Client: My target is a bacterial ArsR family transcriptional regulator: METQDVVRALSALAHESRLTLFRLLVARGPSGMAAGDIAKAIGVGPTAMSFHLKELDRAGLLRSWRDGRYIRYAVQVEGVRALLTYLTEDCCGGHPELCGEGWQPDRNLECVCEGEERHD

The starting binder is a nanobody: QVQLVESGGGMVQPGGSLRLSCAASGFTFSDYDMHWVRRAPGKGPEWVSTIDDFKGLISYADSVEGRFTISRDNAKNTLYLQMNSLKPEDTALYYCAKTEGFEDPLEAEYWGQGTQVTVSS

Co-folded model of the target and the binder:
């Protein structure tokens, strides 16, 4: 994930309604919600909600598909994971406490977290 | 100012094919979801197919899936419906409609005049 992509993703989330709808969709899981139901749940008009949903989708944070004549949205898990990986990939470079206790080293990543500053 | 003009209808035998067109003007065609809706004799409007503006997502009513293909040419401001394996129950007046956001296509504000498709032996 390139720095430009990360800036777009963070910019897309930097809005109260988009944060609210994003967290709603996280809670709904992979089935997602129809766009009209999202609009009702957060109390935003159809045109504004369509804009917000498209902004998050364009940023790679949501995915969408048609369900008959309706459109549904859900969280794009791969996009969210890529963003979180970018933000935390250097935790072992000197500040391992930023990753917290929930960090999992079970991948083939060999993060040593020695407090050394890395060049690159 | 908004105009939607359907064409390409006609009479055809069962199993035949037709290609409908919808010429759009008076708005930025690429900014809107486009739909085909039909009205059979003695029936209310029935949604047929949608192609959205954002990612080009497409869907069909169960009754036409596998037989009909929706497409759009944003450079020509034109919506198409390729209809294959036509059946008598496909006989209807076919309209194109435009929507923004997630409006219901059956409640769209702007419609064309319609083009008649008649399938009979």
């Amino acid at each position: 994930m390139e720095t430009q992509d990360v800036v777009r993703a963070l910019s897309a989330l930097a809005h109260e309604s988009r944060l609210t709808l994003f967290r709603l969709l996280v809670a709904r899981g992979p089935s997602g919600m129809a766009a009209g139901d999202i609009a009702k749940a957060i109390g935003v008009g159809p045109t504004a909600m369509s804009f917000h949903l498209k902004e998050l989708d364009r940023a790679g944070l949501l995915r969408s598909w048609r369900d008959g004549r309706y459109i549904r949205y859900a969280v794009q898990v791969e996009g969210v994971r890529a963003l979180l990986t970018y933000l935390t990939e250097d935790c072992c470079g000197g500040h391992p406490e930023l990753c917290g206790e929930g960090w999992q080293p079970d991948r083939n990543l060999e993060c040593v977290c020695e407090g050394e500053e890395r060049h690159d | 100012q908004v105009q939607l003009v359907e064409s390409g209808g006609g009479m055809v035998q069962p199993g035949g094919s037709l290609r409908l067109s919808c010429a759009a003007s008076g708005f930025t065609f690429s900014d809107y979801d486009m739909h085909w809706v039909r009205r059979a004799p003695g029936k209310g409007p029935e949604w047929v197919s949608t192609i959205d503006d954002f990612k080009g997502l497409i869907s069909y009513a169960d009754s036409v899936e596998g037989r009909f293909t929706i497409s759009r040419d944003n450079a020509k401001n034109t919506l198409y419906l390729q209809m294959n394996s036509l059946k008598p129950e496909d006989t209807a007046l076919y309209y194109c409609a435009k929507t923004e956001g997630f409006e219901d296509p059956l409640e769209a504000e702007y419609w064309g005049q319609g083009t008649q498709v008649t399938v009979s032996s």

Where do they meet?

Consultant: With sequential numbering rather than an antibody scheme, the site spans the target's helical residues around Ala35 and Pro46 to Arg58, plus the strands and loop from Ser64 to Tyr73. The nanobody mainly uses CDR2 and CDR3. All structures and effects on binding here are computed, not measured.

Client: The first mutant changes binder Phe54 to Tyr and Phe102 to Trp. Phe54, in CDR2, touches target Lys54, Asp57 and Arg58; Phe102, in CDR3, covers the target's Ala35 and Pro46 patch. Is this bad news for binding?

Consultant: No, it is predicted to be good news, and this becomes the template, our running best. Tyr54 adds hydrogen bonds to target Asp57 and the nearby backbone, while Trp102 rests on Ala35 and Pro46. The hydroxyl, the larger ring or both may help.

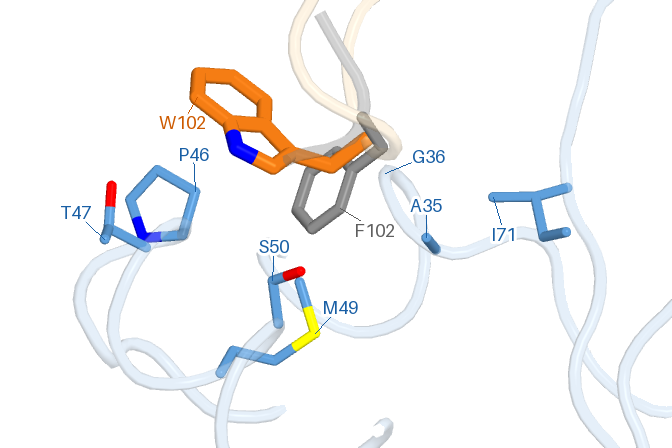
Phe102 to Trp near target Ala35 and Pro46, with the old side chain gray, the new orange and target residues blue. Only one of the repeated predictions is pictured each time, with dashes for its possible hydrogen bonds; some don't hold up in repeat predictions, and the text doesn't count them.

Client: Binder Asp52 forms a salt bridge with target Arg66, while Glu103 has no steady partner. Does Asp52 to Ser with Glu103 to Gly strengthen binding?

Consultant: No, predicted binding gets far weaker, with no reliable pose. Lost charge or a floppier CDR3 could be responsible.

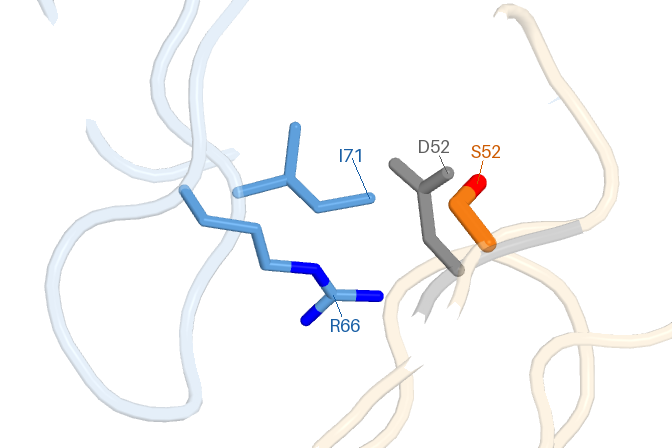
Asp52 to Ser beside target Arg66 and Ile71.

Client: Binder Thr50 touches target Arg66, and Asp104 pairs with target Arg69 and hydrogen-bonds to Tyr70. Is Thr50 to Gln with Asp104 to Gln a gain, a loss or neutral?

Consultant: A large predicted loss, leaving the binder's placement uncertain. Glutamine cannot keep the salt bridge and may crowd position 50.

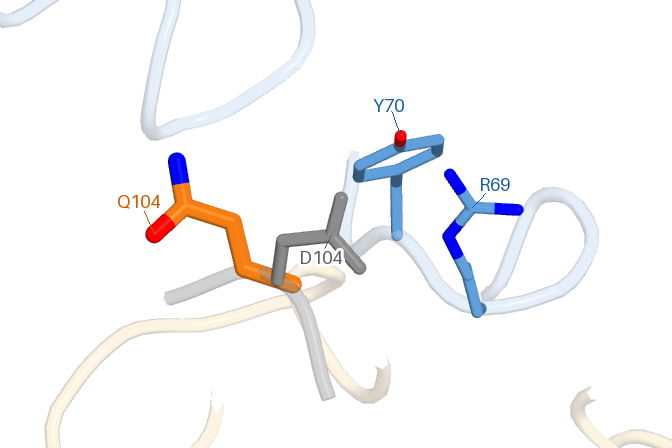
Asp104 to Gln, overlaid on the earlier pose, near target Arg69 and Tyr70.

Client: Is Gly101 to Phe with Asp104 to Asn bad news? Binder Gly101 only grazes target Ala35 and Ile71, while Asp104 holds Arg69.

Consultant: Yes, very bad in the prediction, which finds no convincing complex. Asparagine keeps aspartate's shape without its charge, but the added ring could also be at fault.

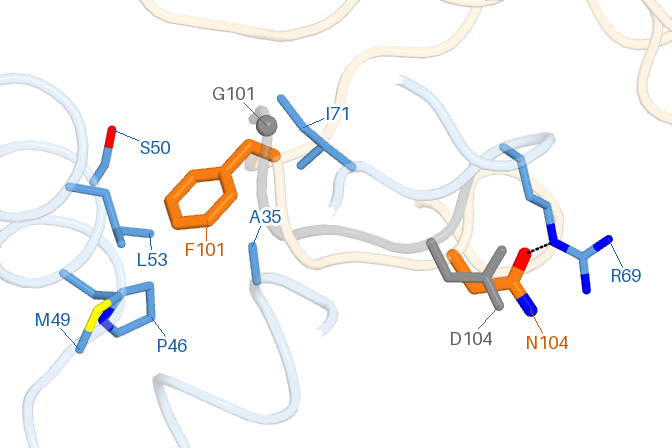
Gly101 to Phe and Asp104 to Asn, with target Ala35, Arg69 and Ile71.

Client: Does Asp52 to Ser with Gly101 to Asp strengthen binding? These alter the bridge to target Arg66 and that faint glycine contact.

Consultant: Yes, modelled binding strengthens, and this becomes the template. Ser52 hydrogen-bonds to target Arg66, as binder Ser59 now does. Asp101 gains a salt bridge to target Lys54 and a hydrogen bond to target Ser50, plausibly anchoring CDR3. Serine is tolerated here, which casts suspicion on the earlier Glu103 replacement.

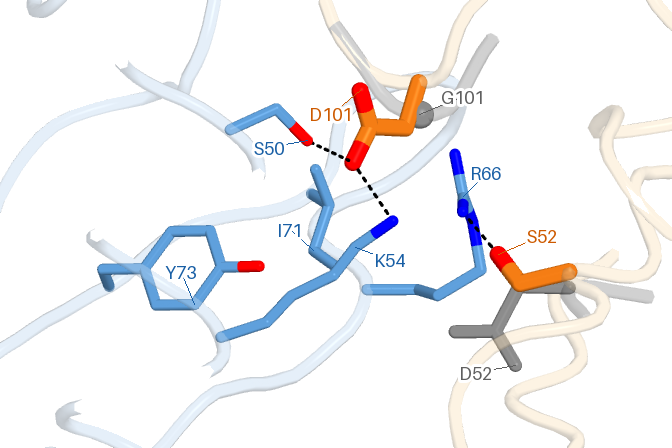
Gly101 to Asp and Asp52 to Ser, with target Ser50, Lys54 and Arg66.

Client: Binder Lys55 bridges to target Asp57 and hydrogen-bonds to Ser64; Asp104 still holds Arg69. How would you label Lys55 to His with Asp104 to Ile?

Consultant: A large computed loss, without a trustworthy pose. Removing salt bridges from both loops is a likely cause.

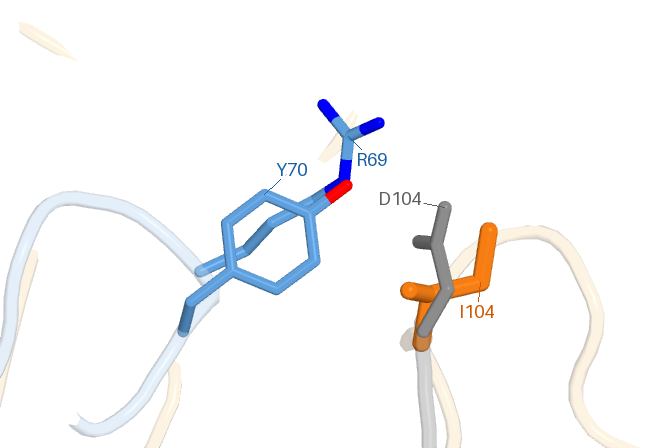
Asp104 to Ile, overlaid on the earlier pose, near target Arg69 and Tyr70.

Client: Is Lys55 to His bad news alongside Trp102 to Phe? Besides the Asp57 bridge, this alters the ring lying against target Ala35, Pro46, Thr47 and Ser50.

Consultant: Yes, predicted binding is far worse, and no clear arrangement emerges. Histidine is mostly uncharged and phenylalanine is smaller, so either may contribute.

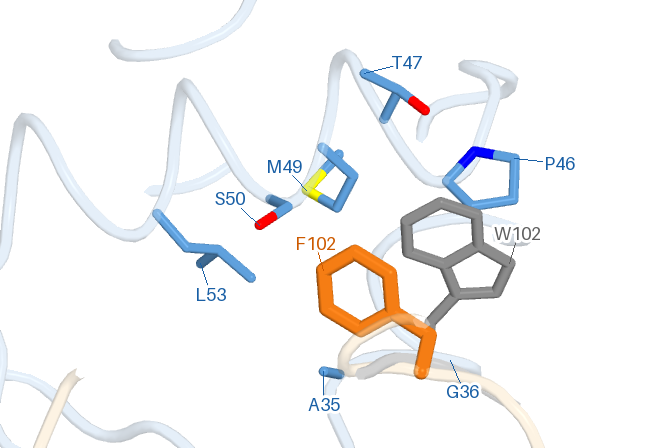
Trp102 to Phe near target Ala35, Pro46 and Ser50.

Client: Binder Thr50 and Ser52 both contact target Arg66. Does Thr50 to Tyr with Ser52 to Asp strengthen binding?

Consultant: No, it is expected to weaken greatly, and the pose is unresolved. Aspartate fits at 52 in earlier designs, so I suspect tyrosine's bulk.

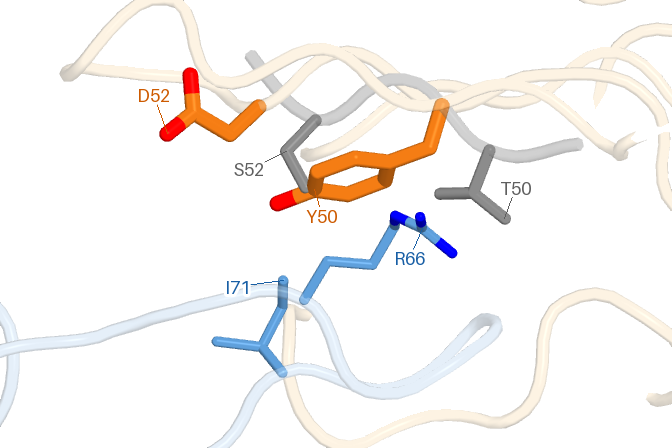
Thr50 to Tyr and Ser52 to Asp beside target Arg66 and Ile71.

Client: Binder Asp101 engages target Ser50 and Lys54, and Trp102 covers the Pro46 patch. Gain, loss or neutral for Asp101 to Tyr with Trp102 to Phe?

Consultant: A large predicted loss. Tyr101 leans on target Lys54 and Ile71 without a salt bridge, Phe102 shifts toward Met49 and Leu53, and CDR2 loses contacts. The new packing apparently cannot make up the difference.

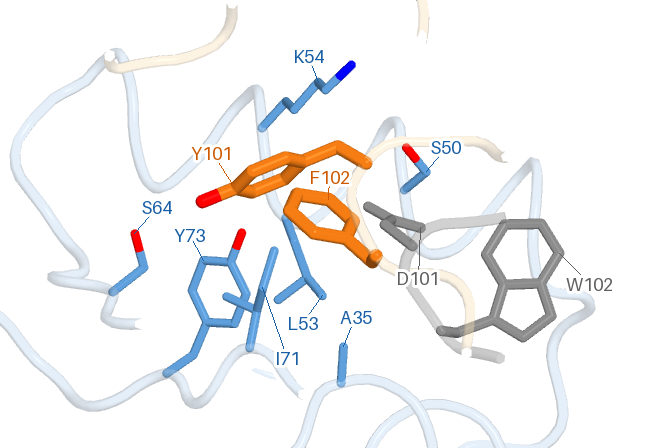
Trp102 to Phe and Asp101 to Tyr, with target Ala35, Lys54 and Ile71.

Client: Is Tyr54 to Glu alone bad news? This binder ring lies along target Lys54, Asp57 and Arg58, hydrogen-bonding to Asp57.

Consultant: Yes, modelled binding weakens. Glu54 bridges to target Arg58, and binder Asp53 to target Lys54, but exposed salt bridges seem worth less than tyrosine's packing and hydrogen bond.

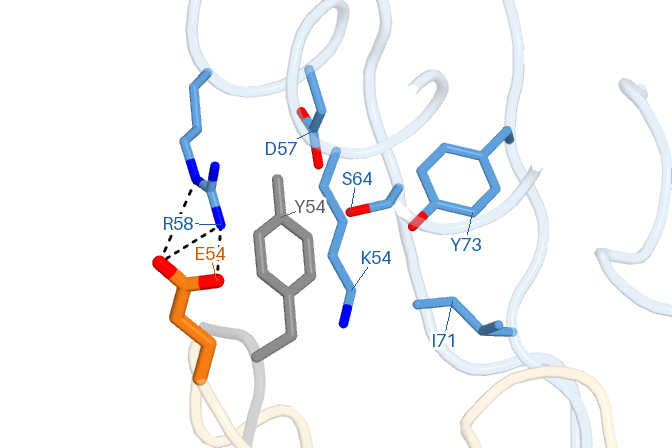
Tyr54 to Glu near target Lys54, Asp57 and Arg58.

Client: Does Lys55 to Thr with Asp104 to Tyr strengthen binding? The old residues pair with target Asp57 and Arg69.

Consultant: No, computed binding falls sharply, with no dependable pose. Again, both replacements remove charges that probably complement the target.

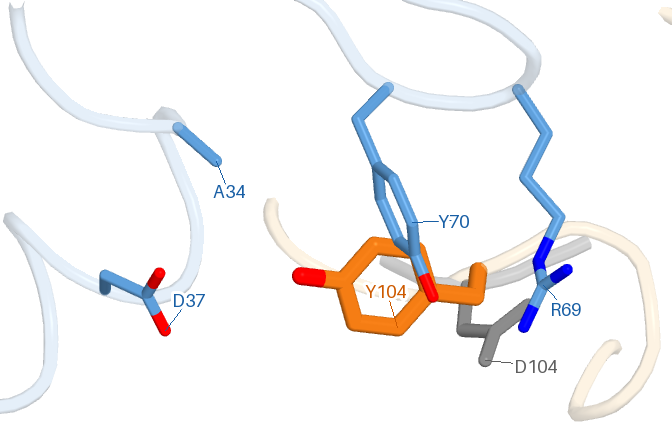
Asp104 to Tyr, overlaid on the earlier pose, near target Arg69 and Tyr70.

Client: Binder Asp104 and Pro105 both sit against target Arg69. What label fits Asp104 to Val with Pro105 to Ala?

Consultant: A large predicted loss, with placement in doubt. Valine removes the charge, and losing proline may loosen the loop.

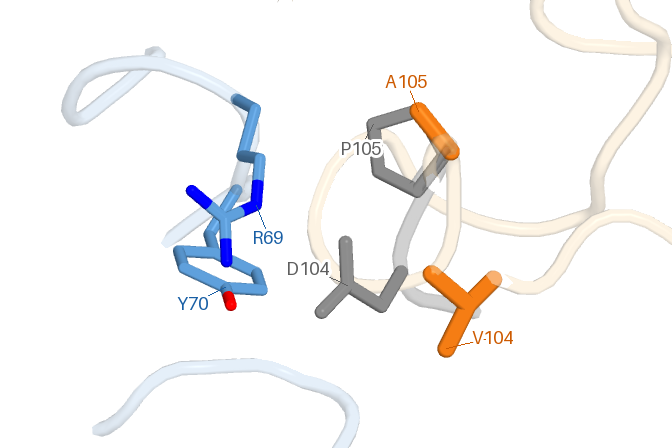
Asp104 to Val and Pro105 to Ala, overlaid on the earlier pose, near target Arg69 and Tyr70.

Client: Binder Leu57 touches target Trp65, Arg66 and Ile71, and Trp102 the Pro46 patch. Is Leu57 to Val with Trp102 to Arg bad news?

Consultant: Yes, very bad by prediction, with no settled complex. Valine may fall short of the strand, and arginine may suit that uncharged patch poorly.

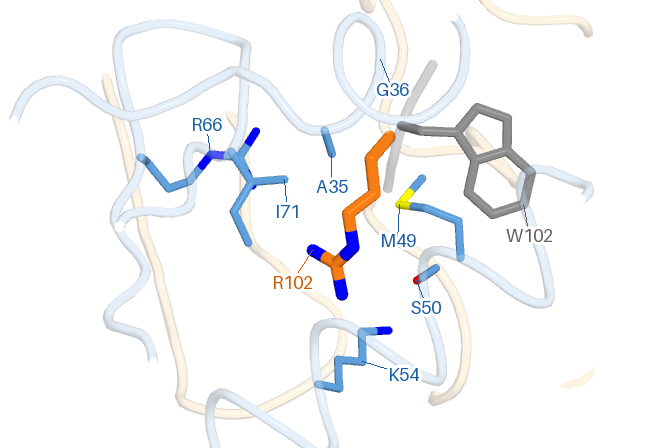
Trp102 to Arg, overlaid on the earlier pose, near target Ala35, Met49 and Ser50.

Client: Does Trp102 to Phe alone, on that same patch, strengthen binding?

Consultant: No, predicted binding gets far weaker. Phe102 keeps target Ala35, Pro46 and Ser50 but trades Thr47 for Met49. Such similar contacts hardly explain the drop, though tryptophan's broader face may fit better. This replacement could account for much of the loss in the paired mutants containing it.

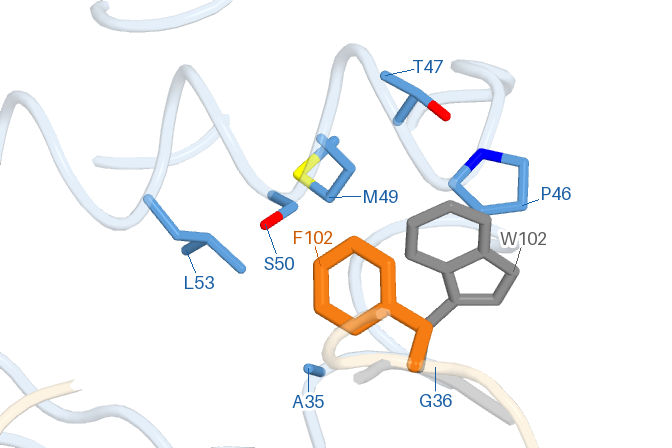
Trp102 to Phe near target Pro46, Thr47 and Met49.

Client: Binder Tyr54 lies on the target's Asp57 helix, while Ile58 just brushes target Arg66. Gain, loss or neutral for Tyr54 to Glu with Ile58 to Gln?

Consultant: A large modelled loss. Glu54 again bridges to target Arg58, and Gln58 stays peripheral. Binder Ser52 and Ser59 lose their hydrogen bonds to Arg66, suggesting a disturbed CDR2.

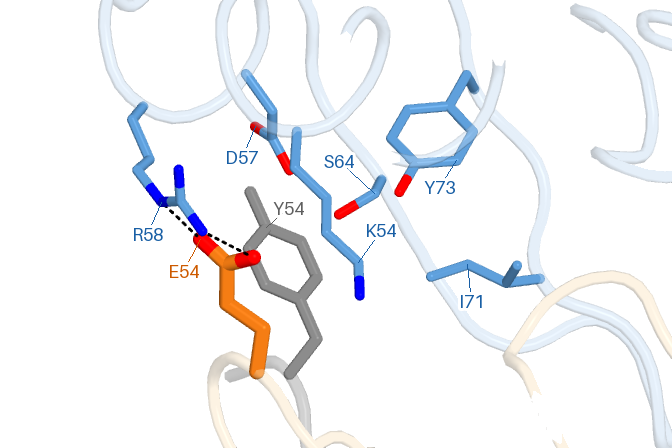
Tyr54 to Glu beside target Lys54, Asp57 and Arg58.

Client: Binder Asp33, in CDR1, bridges to target Arg66, and Asp101 to target Lys54. Is Asp33 to Trp with Asp101 to Tyr bad news?

Consultant: Yes, expected binding is far worse, and no credible pose appears. Bulky neutral rings probably cannot stand in for acids facing basic residues.

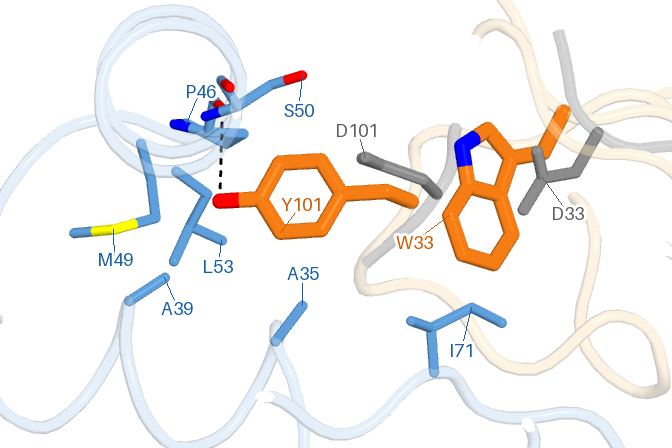
Asp101 to Tyr and Asp33 to Trp, with target Ala35, Ser50 and Ile71.

Client: Binder Thr50 rests against target Arg66. Does Thr50 to Ser strengthen binding?

Consultant: Yes, predicted binding strengthens, and this becomes the template. Serine still touches Arg66, so the contacts do not explain the gain. Dropping a methyl may ease crowding, consistent with the losses in mutants carrying glutamine or tyrosine here.

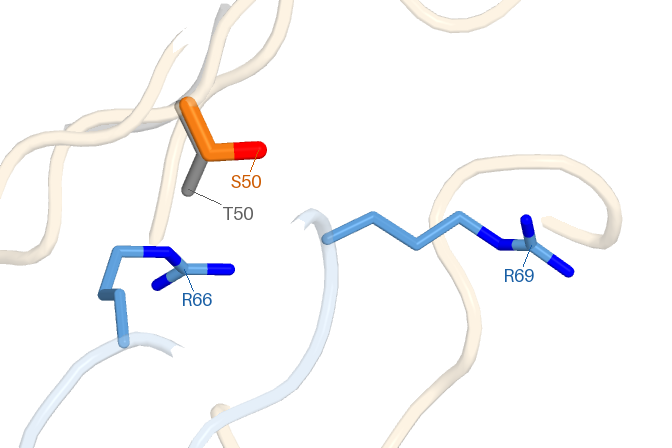
Thr50 to Ser near target Arg66 and Arg69.

Client: Which design is best overall?

Consultant: The one carrying Thr50 to Ser, Asp52 to Ser, Phe54 to Tyr, Gly101 to Asp and Phe102 to Trp. It is predicted to bind far better than the start, with moderate confidence in its interface: QVQLVESGGGMVQPGGSLRLSCAASGFTFSDYDMHWVRRAPGKGPEWVSSISDYKGLISYADSVEGRFTISRDNAKNTLYLQMNSLKPEDTALYYCAKTEDWEDPLEAEYWGQGTQVTVSS

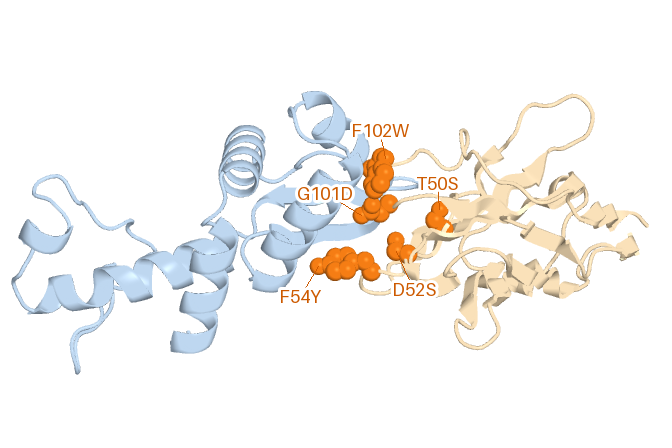
The final complex, target pale blue and binder pale orange, with changed side chains as orange spheres.

Client: What does this target want from a binder?

Consultant: The predictions favor aromatic rings against its helices, with tryptophan at binder position 102 and tyrosine at 54, plus a small serine at 50 beside target Arg66. Single replacements support each choice.

They also favor complementary charges: binder Asp33, Asp101 and Asp104 facing target Arg66, Lys54 and Arg69, and binder Lys55 facing target Asp57. That evidence comes from paired replacements, so individual shares are uncertain, as they are for binder Ser52's hydrogen bond and the packing of Leu57 and Pro105. They argue against neutralizing those charges, shrinking the ring at 102, placing an acid at 54 or crowding target Arg66.